A binder for this site must cover exposed, greasy side chains on a pair of helices while also satisfying the charged and polar groups around them. Covering hydrophobic surface is generally favorable, but a polar group stripped of water needs a new partner. The target is an Asp23/Gls24 family envelope stress response protein from Chloroflexota, or possibly one domain of it.

Target sequence: MSETNPLGNIFVSHRAIASIAHMAAIESYGVVGLAAKNLAEDLANKIVKDPSKGVEVEFKDDGIIVDLYIIVEYGTRIKMVTSSVAENVRYQIEKWLELPVKEVNVHVRGLRISDTD

Starting binder, a 64-residue miniprotein: SKFLFFLKVVYQIVQEWNKKKKMSEEELEKYFERMLDRQDEFSEEQKEMAREEFRKMMEAAKKQ

Predicted starting complex, target first:
């Protein structure tokens, strides 16, 4: 019996990867938070065992795919924010875990107005 | 803090290793050391604390 899986041999869980991705996204400029794909999914998380709020991780033979659902500060340049998030998430996962990252997909699910100042 | 977050990540990795046992304890230790070495912001004292915590995690996992 022989099971060889590069990521399995390192024993890195989806939870560990998602935790790092979440941290990296939250630290990125212009990101105010992460949220589920939509409000209904967020409310249903207690009933349906979906991926953790705001981060989905998929394990592939040639690397991992990370999907992030972010809330961006109103008035920021969305494309620059999403590119920066994707870059930071990839960097942190590769730095911490030495895992090949195939894709980082960043989805904007909302905008937040910080204050009425 | 970043240090406590790091320990939580290490714990998750050790738990997964213990469930699957796809690599030796020595291979896991080498992987842990590489992860730790990449934490440029940790002091040497913090790195030693992390090593001690890792050893505790491994001992606990062996008793499961």
């Amino acid at each position: 019996m022989s099971e060889t899986n590069p990521l399995g041999n390192i024993f890195v869980s989806h939870r560990a990867i998602a935790s790092i991705a979440h941290m990296a996204a939250i630290e990125s400029y212009g990101v105010v938070g992460l949220a589920a794909k939509n409000l209904a999914e967020d409310l249903a998380n207690k009933i349906v065992k979906d991926p953790s709020k705001g981060v989905e991780v998929e394990f592939k033979d040639d690397g991992i795919i990370v999907d992030l659902y972010i809330i961006v500060e109103y008035g920021t340049r969305i494309k620059m924010v999403t590119s920066s998030v994707a870059e930071n998430v990839r960097y942190q996962i590769e730095k911490w875990l030495e895992l090949p990252v195939k894709e980082v997909n960043v989805h904007v699910r909302g905008l937040r107005i910080s204050d009425t100042d | 803090s970043k240090f406590l977050f790091f320990l939580k990540v290490v714990y998750q990795i050790v738990q997964e290793w213990n469930k699957k046992k796809k690599m030796s304890e020595e291979e896991l230790e080498k992987y842990f050391e590489r992860m730790l070495d990449r934490q440029d912001e940790f002091s040497e004292e913090q790195k030693e604390m992390a090593r001690e915590e890792f050893r505790k995690m491994m001992e606990a996992a062996k008793k499961q």

All structures and binding effects here are computed rather than measured, and could be mistaken. At the start, the binder's first helix lies against target Ala16, Ile20, Met23 and Trp96, while its second meets target Lys95, Leu97 and Glu98. Each trial alters the baseline, the best design so far.

## Trial 1: Q12D+M23I

Binder Gln12 touches target Arg15 and Ala16, hydrogen-bonding to the latter's backbone, and binder Met23 rests on target Phe11. The predicted binding outlook for Q12D+M23I is positive, and both changes enter the baseline. Asp12 touches only Arg15, Ile23 keeps the Phe11 contact, and binder Lys20 gains target Ile10. An acid beside arginine plausibly helps, but this trial cannot divide the credit.

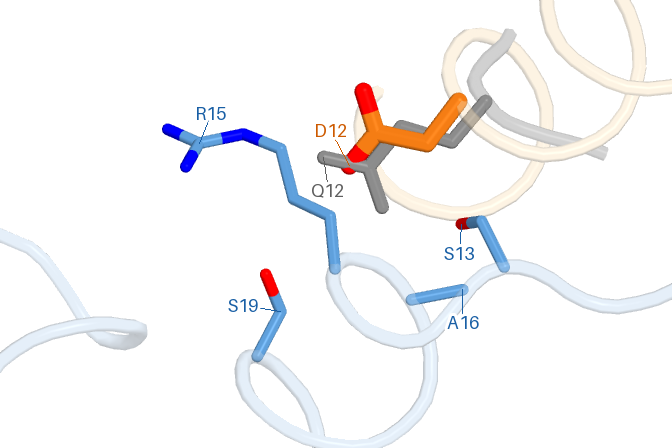
Q12D near target Ser13, Arg15, Ala16 and Ser19, with the old side chain gray, the new one orange and target residues blue. In every panel, a dashed line is a polar contact in that particular model; only those that persist from model to model count as bonds in the text.

## Trial 2: K2R+R38E

Binder Lys2 grazes target Trp96. Binder Arg38 lies against target Lys95, hydrogen-bonds to its backbone and forms a salt bridge with target Glu98. Following K2R+R38E, the binder is predicted to bind far more weakly, and the pair is dropped. No reliable pose emerges. Placing an acid near Glu98 could cause repulsion, though either change might be responsible.

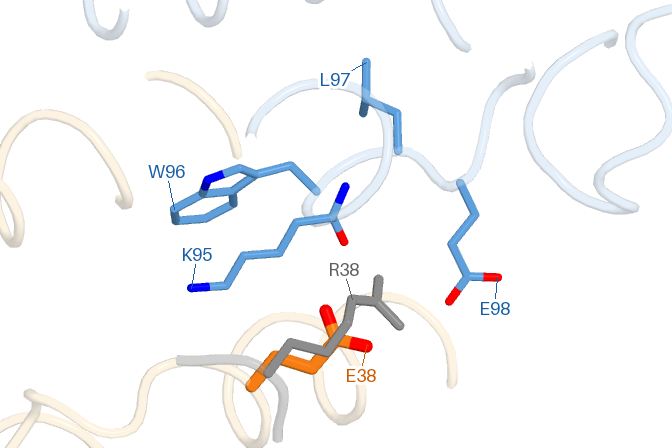
R38E with target Lys95, Trp96, Leu97 and Glu98.

## Trial 3: M35L+Q39E

Binder Met35 brushes target Trp96 and Leu97, and binder Gln39 rests against Trp96. For binding, M35L+Q39E is predicted to be very harmful, so the baseline stays. The binder cannot be placed with confidence, leaving no contacts to show whether the branched side chain or the added charge is at fault.

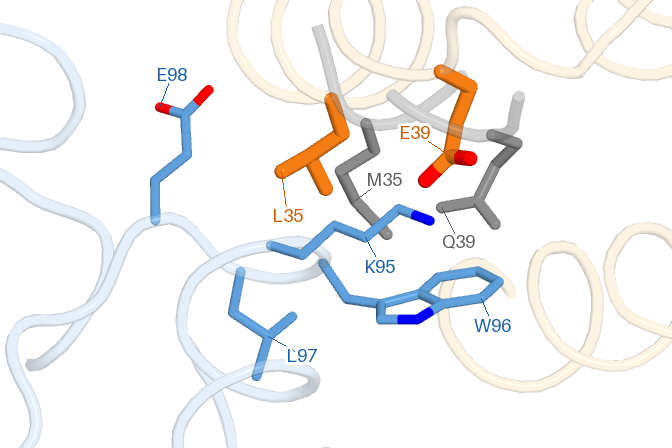
M35L+Q39E with target Lys95, Trp96, Leu97 and Glu98.

## Trial 4: K2R

The change at binder Lys2, which only skims target Trp96, now comes alone. Predicted affinity after K2R stands above the baseline's, and Arg2 is kept. It lies against Trp96 and forms a salt bridge with target Glu27, probably because its longer side chain and flat, charged tip can serve both ring and acid. This points to R38E as the problem in trial 2.

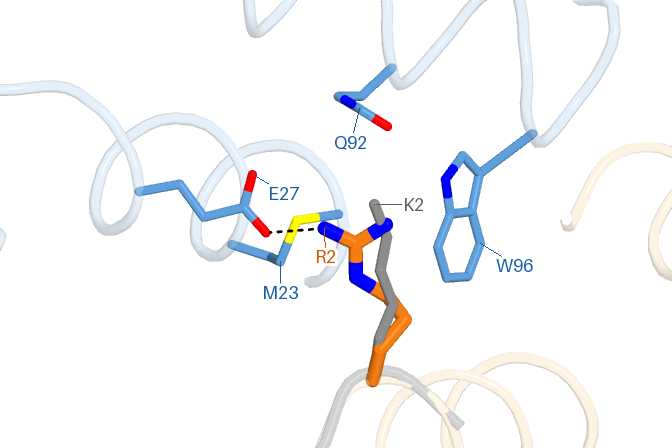
K2R with target Met23, Glu27, Gln92 and Trp96.

## Trial 5: K22V

Binder Lys22, in a loop, makes marginal contact with target Ile10. The predicted outlook for K22V is neutral, and Lys22 stays. Valine sits more fully against Ile10, but a small hydrophobic contact at the edge of the site apparently adds little.

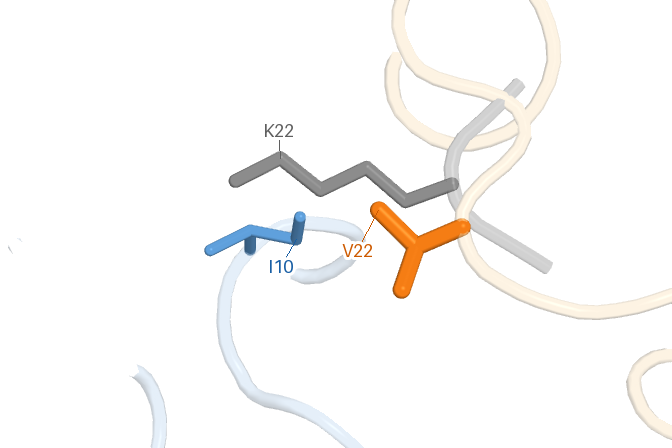
K22V beside target Ile10.

## Trial 6: R38Q

Binder Arg38 engages target Lys95 and pairs with target Glu98. Following R38Q, modelled binding is weaker, and the change is discarded. Gln38 keeps contact and a backbone hydrogen bond with Lys95 but loses Glu98. Elsewhere, binder Asp40 gains a salt bridge to Lys95, binder Phe5 trades target Ile20 and Trp96 for Ile26, and binder Glu16 leaves target Ser13. The cost may lie in this wider shift as much as in the lost charge.

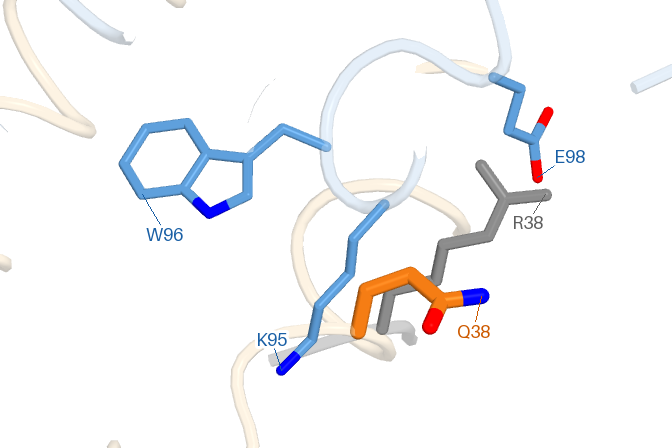
R38Q with target Lys95, Trp96 and Glu98.

## Trial 7: D12E

In the current baseline, binder Asp12 forms a salt bridge with target Arg15. For predicted binding, D12E is inconsequential, so Asp12 remains. Glu12 touches target Arg15 and Ala16 and hydrogen-bonds to Ser19. These contacts may offset the missing salt bridge, while a negative charge stays near Arg15.

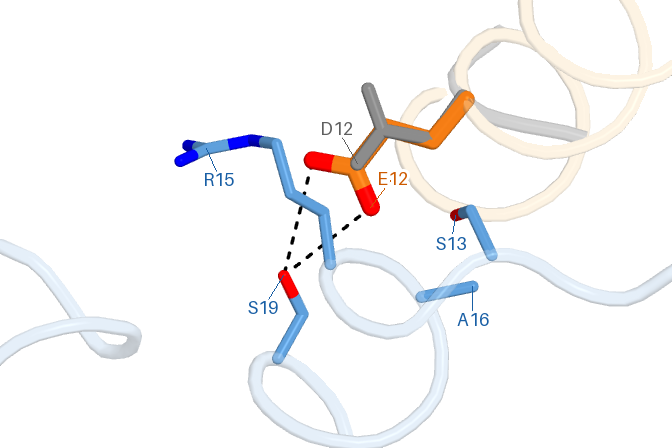
D12E with target Ser13, Arg15, Ala16 and Ser19.

## Trial 8: E16K

Binder Glu16 lies against target Phe11 and Ser13. Computed affinity after E16K falls far below the baseline's, and Glu16 stays. Lys16 retains only Phe11, binder Asp12 loses its packing against target Arg15, and binder Arg2 comes close to the similarly charged target Lys95. The charge reversal seems to disturb the seating of the first helix, although Glu16 had no salt bridge to lose.

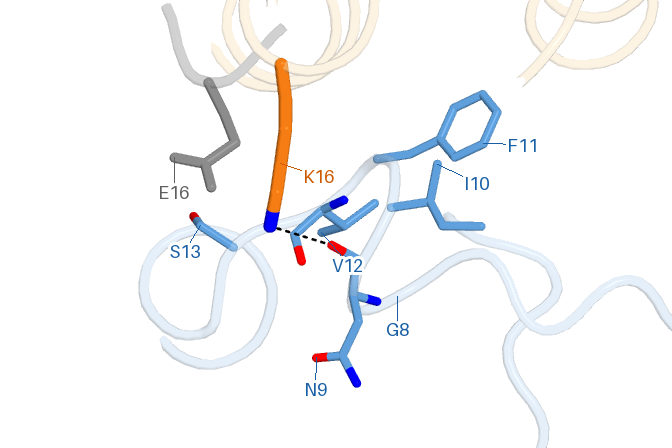
E16K beside the target stretch from Gly8 to Ser13, including Phe11.

## Trial 9: R34H

Binder Arg34 touches target Glu98 and forms a salt bridge with it. The predicted outlook for R34H is strongly negative, and it is set aside. His34 still touches Glu98 and hydrogen-bonds to it. Histidine is shorter and mostly uncharged, which suggests that a hydrogen bond is a poor substitute for the ion pair here.

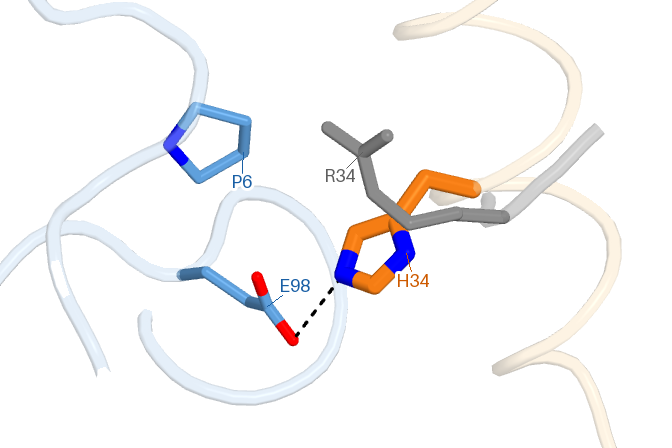
R34H with target Pro6 and Glu98.

## Trial 10: Y31L

Binder Tyr31 contacts target Phe11 and Leu97 and hydrogen-bonds to the Leu97 backbone. Following Y31L, the binder is expected to bind much more weakly, so Tyr31 is retained. Leu31 merely grazes target Val12, and binder Arg34 loses its packing against target Glu98. Leucine has neither tyrosine's reach nor its hydroxyl, and so probably leaves the second helix poorly anchored.

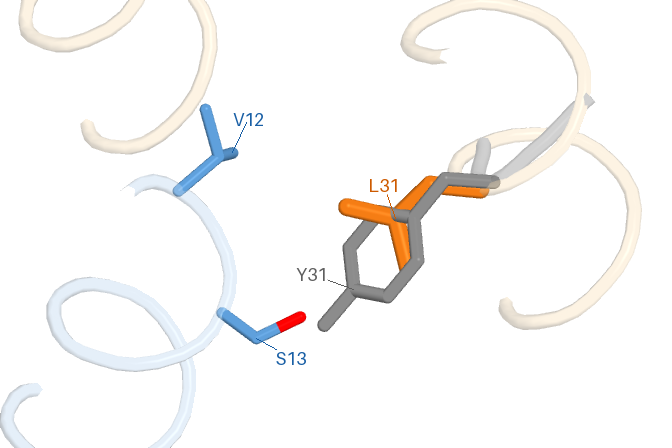
Y31L near target Val12 and Ser13, with the old binder laid onto the new pose.

## Trial 11: D12Q

This change returns binder Asp12, the salt-bridge partner of target Arg15, to its starting identity. For binding, D12Q is predicted to be harmful, and Asp12 stays. Gln12 touches target Arg15 and Ala16 without pairing charges. Since glutamate is tolerated and the similarly sized glutamine is less favorable, negative charge seems to matter more than length.

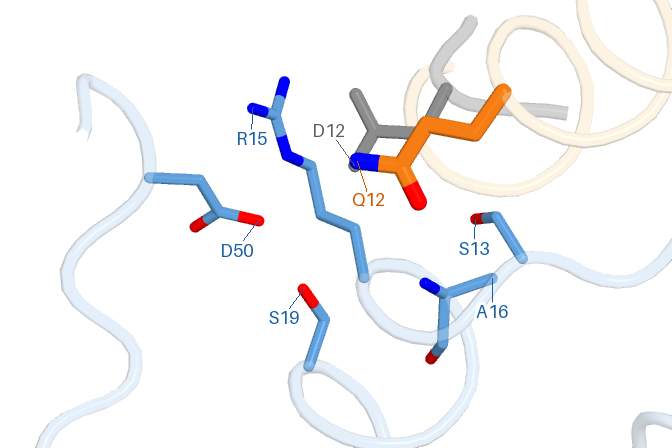
D12Q with target Ser13, Arg15, Ala16, Ser19 and Asp50.

## Trial 12: F5V

Binder Phe5 covers target Ser19, Ile20, Met23 and Trp96. Predicted affinity after F5V stands far above the baseline's, and Val5 is carried forward. It keeps all those neighbors except Ile20. Binder Val9 gains target Ala16, and binder Arg2 gains a hydrogen bond to target Gln92, though it also nears the positive Lys95. Binder Asp12 and Glu16 lose their packing against target Arg15 and Ser13, respectively. The bulky ring may have kept the helix from settling against the target.

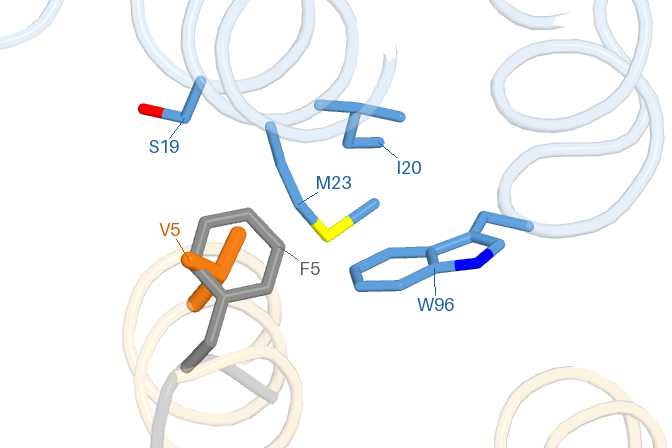
F5V with target Ser19, Ile20, Met23 and Trp96.

## Trial 13: M35I

Binder Met35 only lightly touches target Trp96 and Leu97. The predicted outlook for M35I is strongly negative, and Met35 remains. Ile35 makes fuller contact with Trp96, so the contacts do not explain the loss. Methionine's flexible, unbranched chain may fit this space, or support the binder's own fold, better.

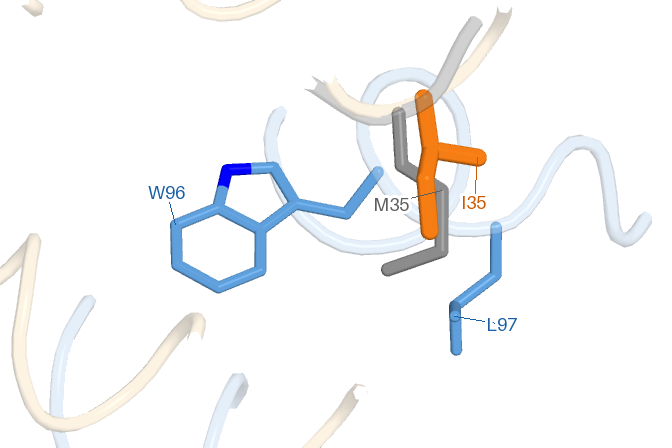
M35I with target Trp96 and Leu97.

## Trial 14: R38S

Binder Arg38 still hydrogen-bonds with target Lys95 and pairs with target Glu98. Following R38S, modelled binding is about as strong as before, and the baseline is unchanged. Ser38 keeps contact and a backbone hydrogen bond with Lys95 but gives up Glu98. Hydrogen bonds from binder Asp12 to target Ser13 and from binder Gln39 to target Trp96 also disappear. The salt bridge thus looks dispensable in this baseline. Why glutamine fared worse is unclear, though it was tried before F5V.

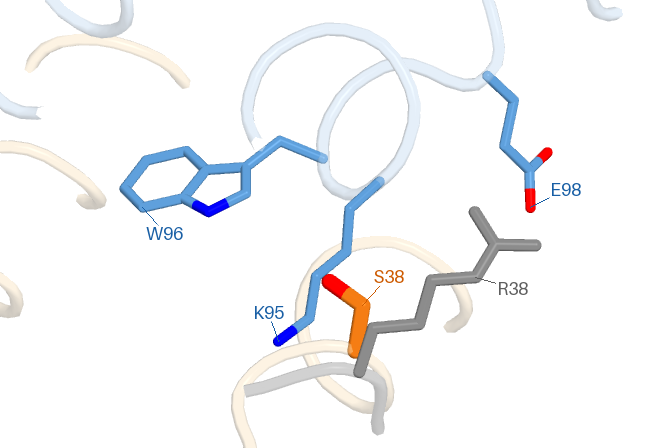
R38S with target Lys95, Trp96 and Glu98.

## Trial 15: R2N+R34Y

Binder Arg2 engages target Met23, Glu27, Gln92 and Trp96, while binder Arg34 pairs with target Glu98. For binding, R2N+R34Y is predicted to be severely harmful, and neither is kept. No trustworthy pose is found. Each change removes the positive partner of a target acid, a plausible cause, but their effects cannot be separated.

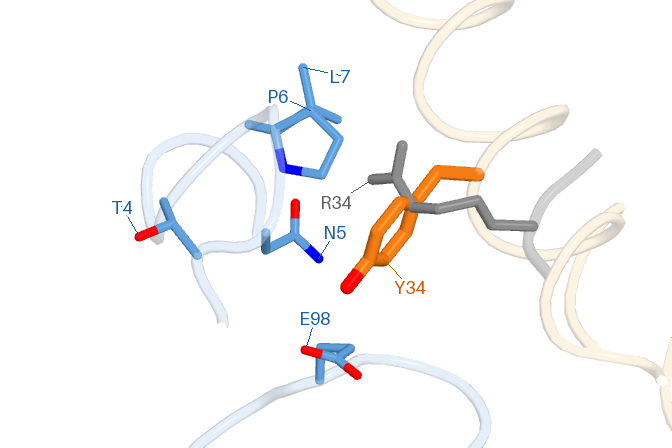
R34Y with target Thr4, Asn5, Pro6, Leu7 and Glu98.

## Trial 16: F6W+Q39E

Binder Phe6 and Gln39 both lie against target Trp96, and Gln39 also hydrogen-bonds to it. Computed affinity after F6W+Q39E is far below the baseline's, so both are discarded. Trp6 still touches Trp96, while Glu39 keeps only the hydrogen bond. Binder Arg2 loses its salt bridge to target Glu27, and binder Val5 and Lys22 lose target Ser19 and Asn9, respectively. Added bulk or charge may displace the binder, but neither change is tested alone.

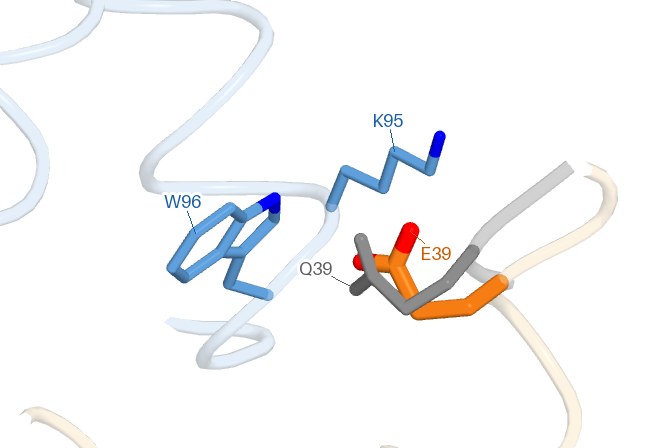
Q39E with target Lys95 and Trp96.

## Trial 17: K8Q+M35N

Binder Lys8 hydrogen-bonds to target Ser19, and binder Met35 skims target Trp96 and Leu97. The predicted outlook for K8Q+M35N is strongly negative, and the baseline stands. Gln8 preserves the Ser19 bond, and Asn35 hydrogen-bonds to the Trp96 backbone. Binder Tyr31 gains target Glu98, while binder Ile13 loses target Val12. Given trial 13, losing methionine is a reasonable suspect, but K8Q cannot be cleared.

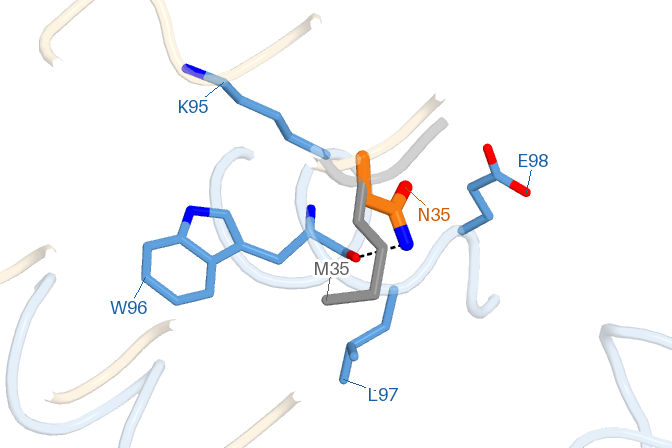
M35N with target Lys95, Trp96, Leu97 and Glu98.

## What this target wants

The best design comes from trial 12 and carries K2R+F5V+Q12D+M23I. It is predicted to bind far better than the start, with a confidently modelled interface.

Final binder: SRFLVFLKVVYDIVQEWNKKKKISEEELEKYFERMLDRQDEFSEEQKEMAREEFRKMMEAAKKQ

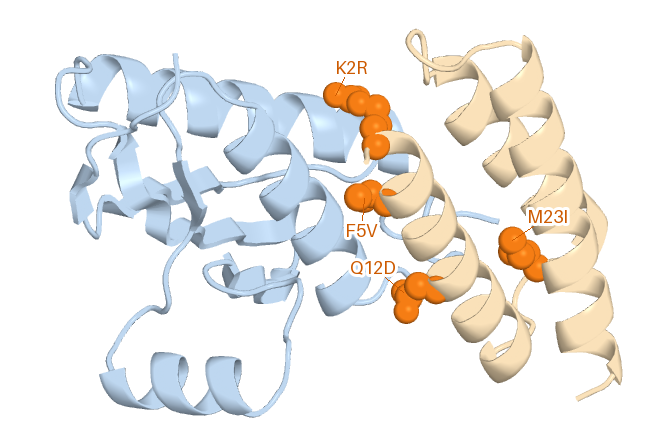
The final complex, with the target pale blue, the binder pale orange and side chains that differ from the start as orange spheres.

On the binder's first helix, the predictions favor compact hydrophobic packing: valine rather than phenylalanine at position 5, with Phe6 and Val9 also meeting target Trp96. They favor arginine at position 2 to reach target Glu27 and Trp96, and glutamate over lysine at 16. An acid is preferred at 12, although in the final model Asp12 contacts target Ser13 and Ala16 rather than Arg15.

On the second helix, they favor Tyr31 against target Leu97 and its backbone, Arg34 paired with target Glu98, and Met35 despite its sparse contacts. Binder position 38 accepts arginine or serine, and loop position 22 lysine or valine.

The predictions argue against leucine at binder position 31, histidine at 34, isoleucine at 35, and glutamine or, probably, an acid at 38. Glutamate at 39 is suspect, though only seen alongside other changes. Overall, they favor good fit and well-placed charges over simply adding bulk or contacts.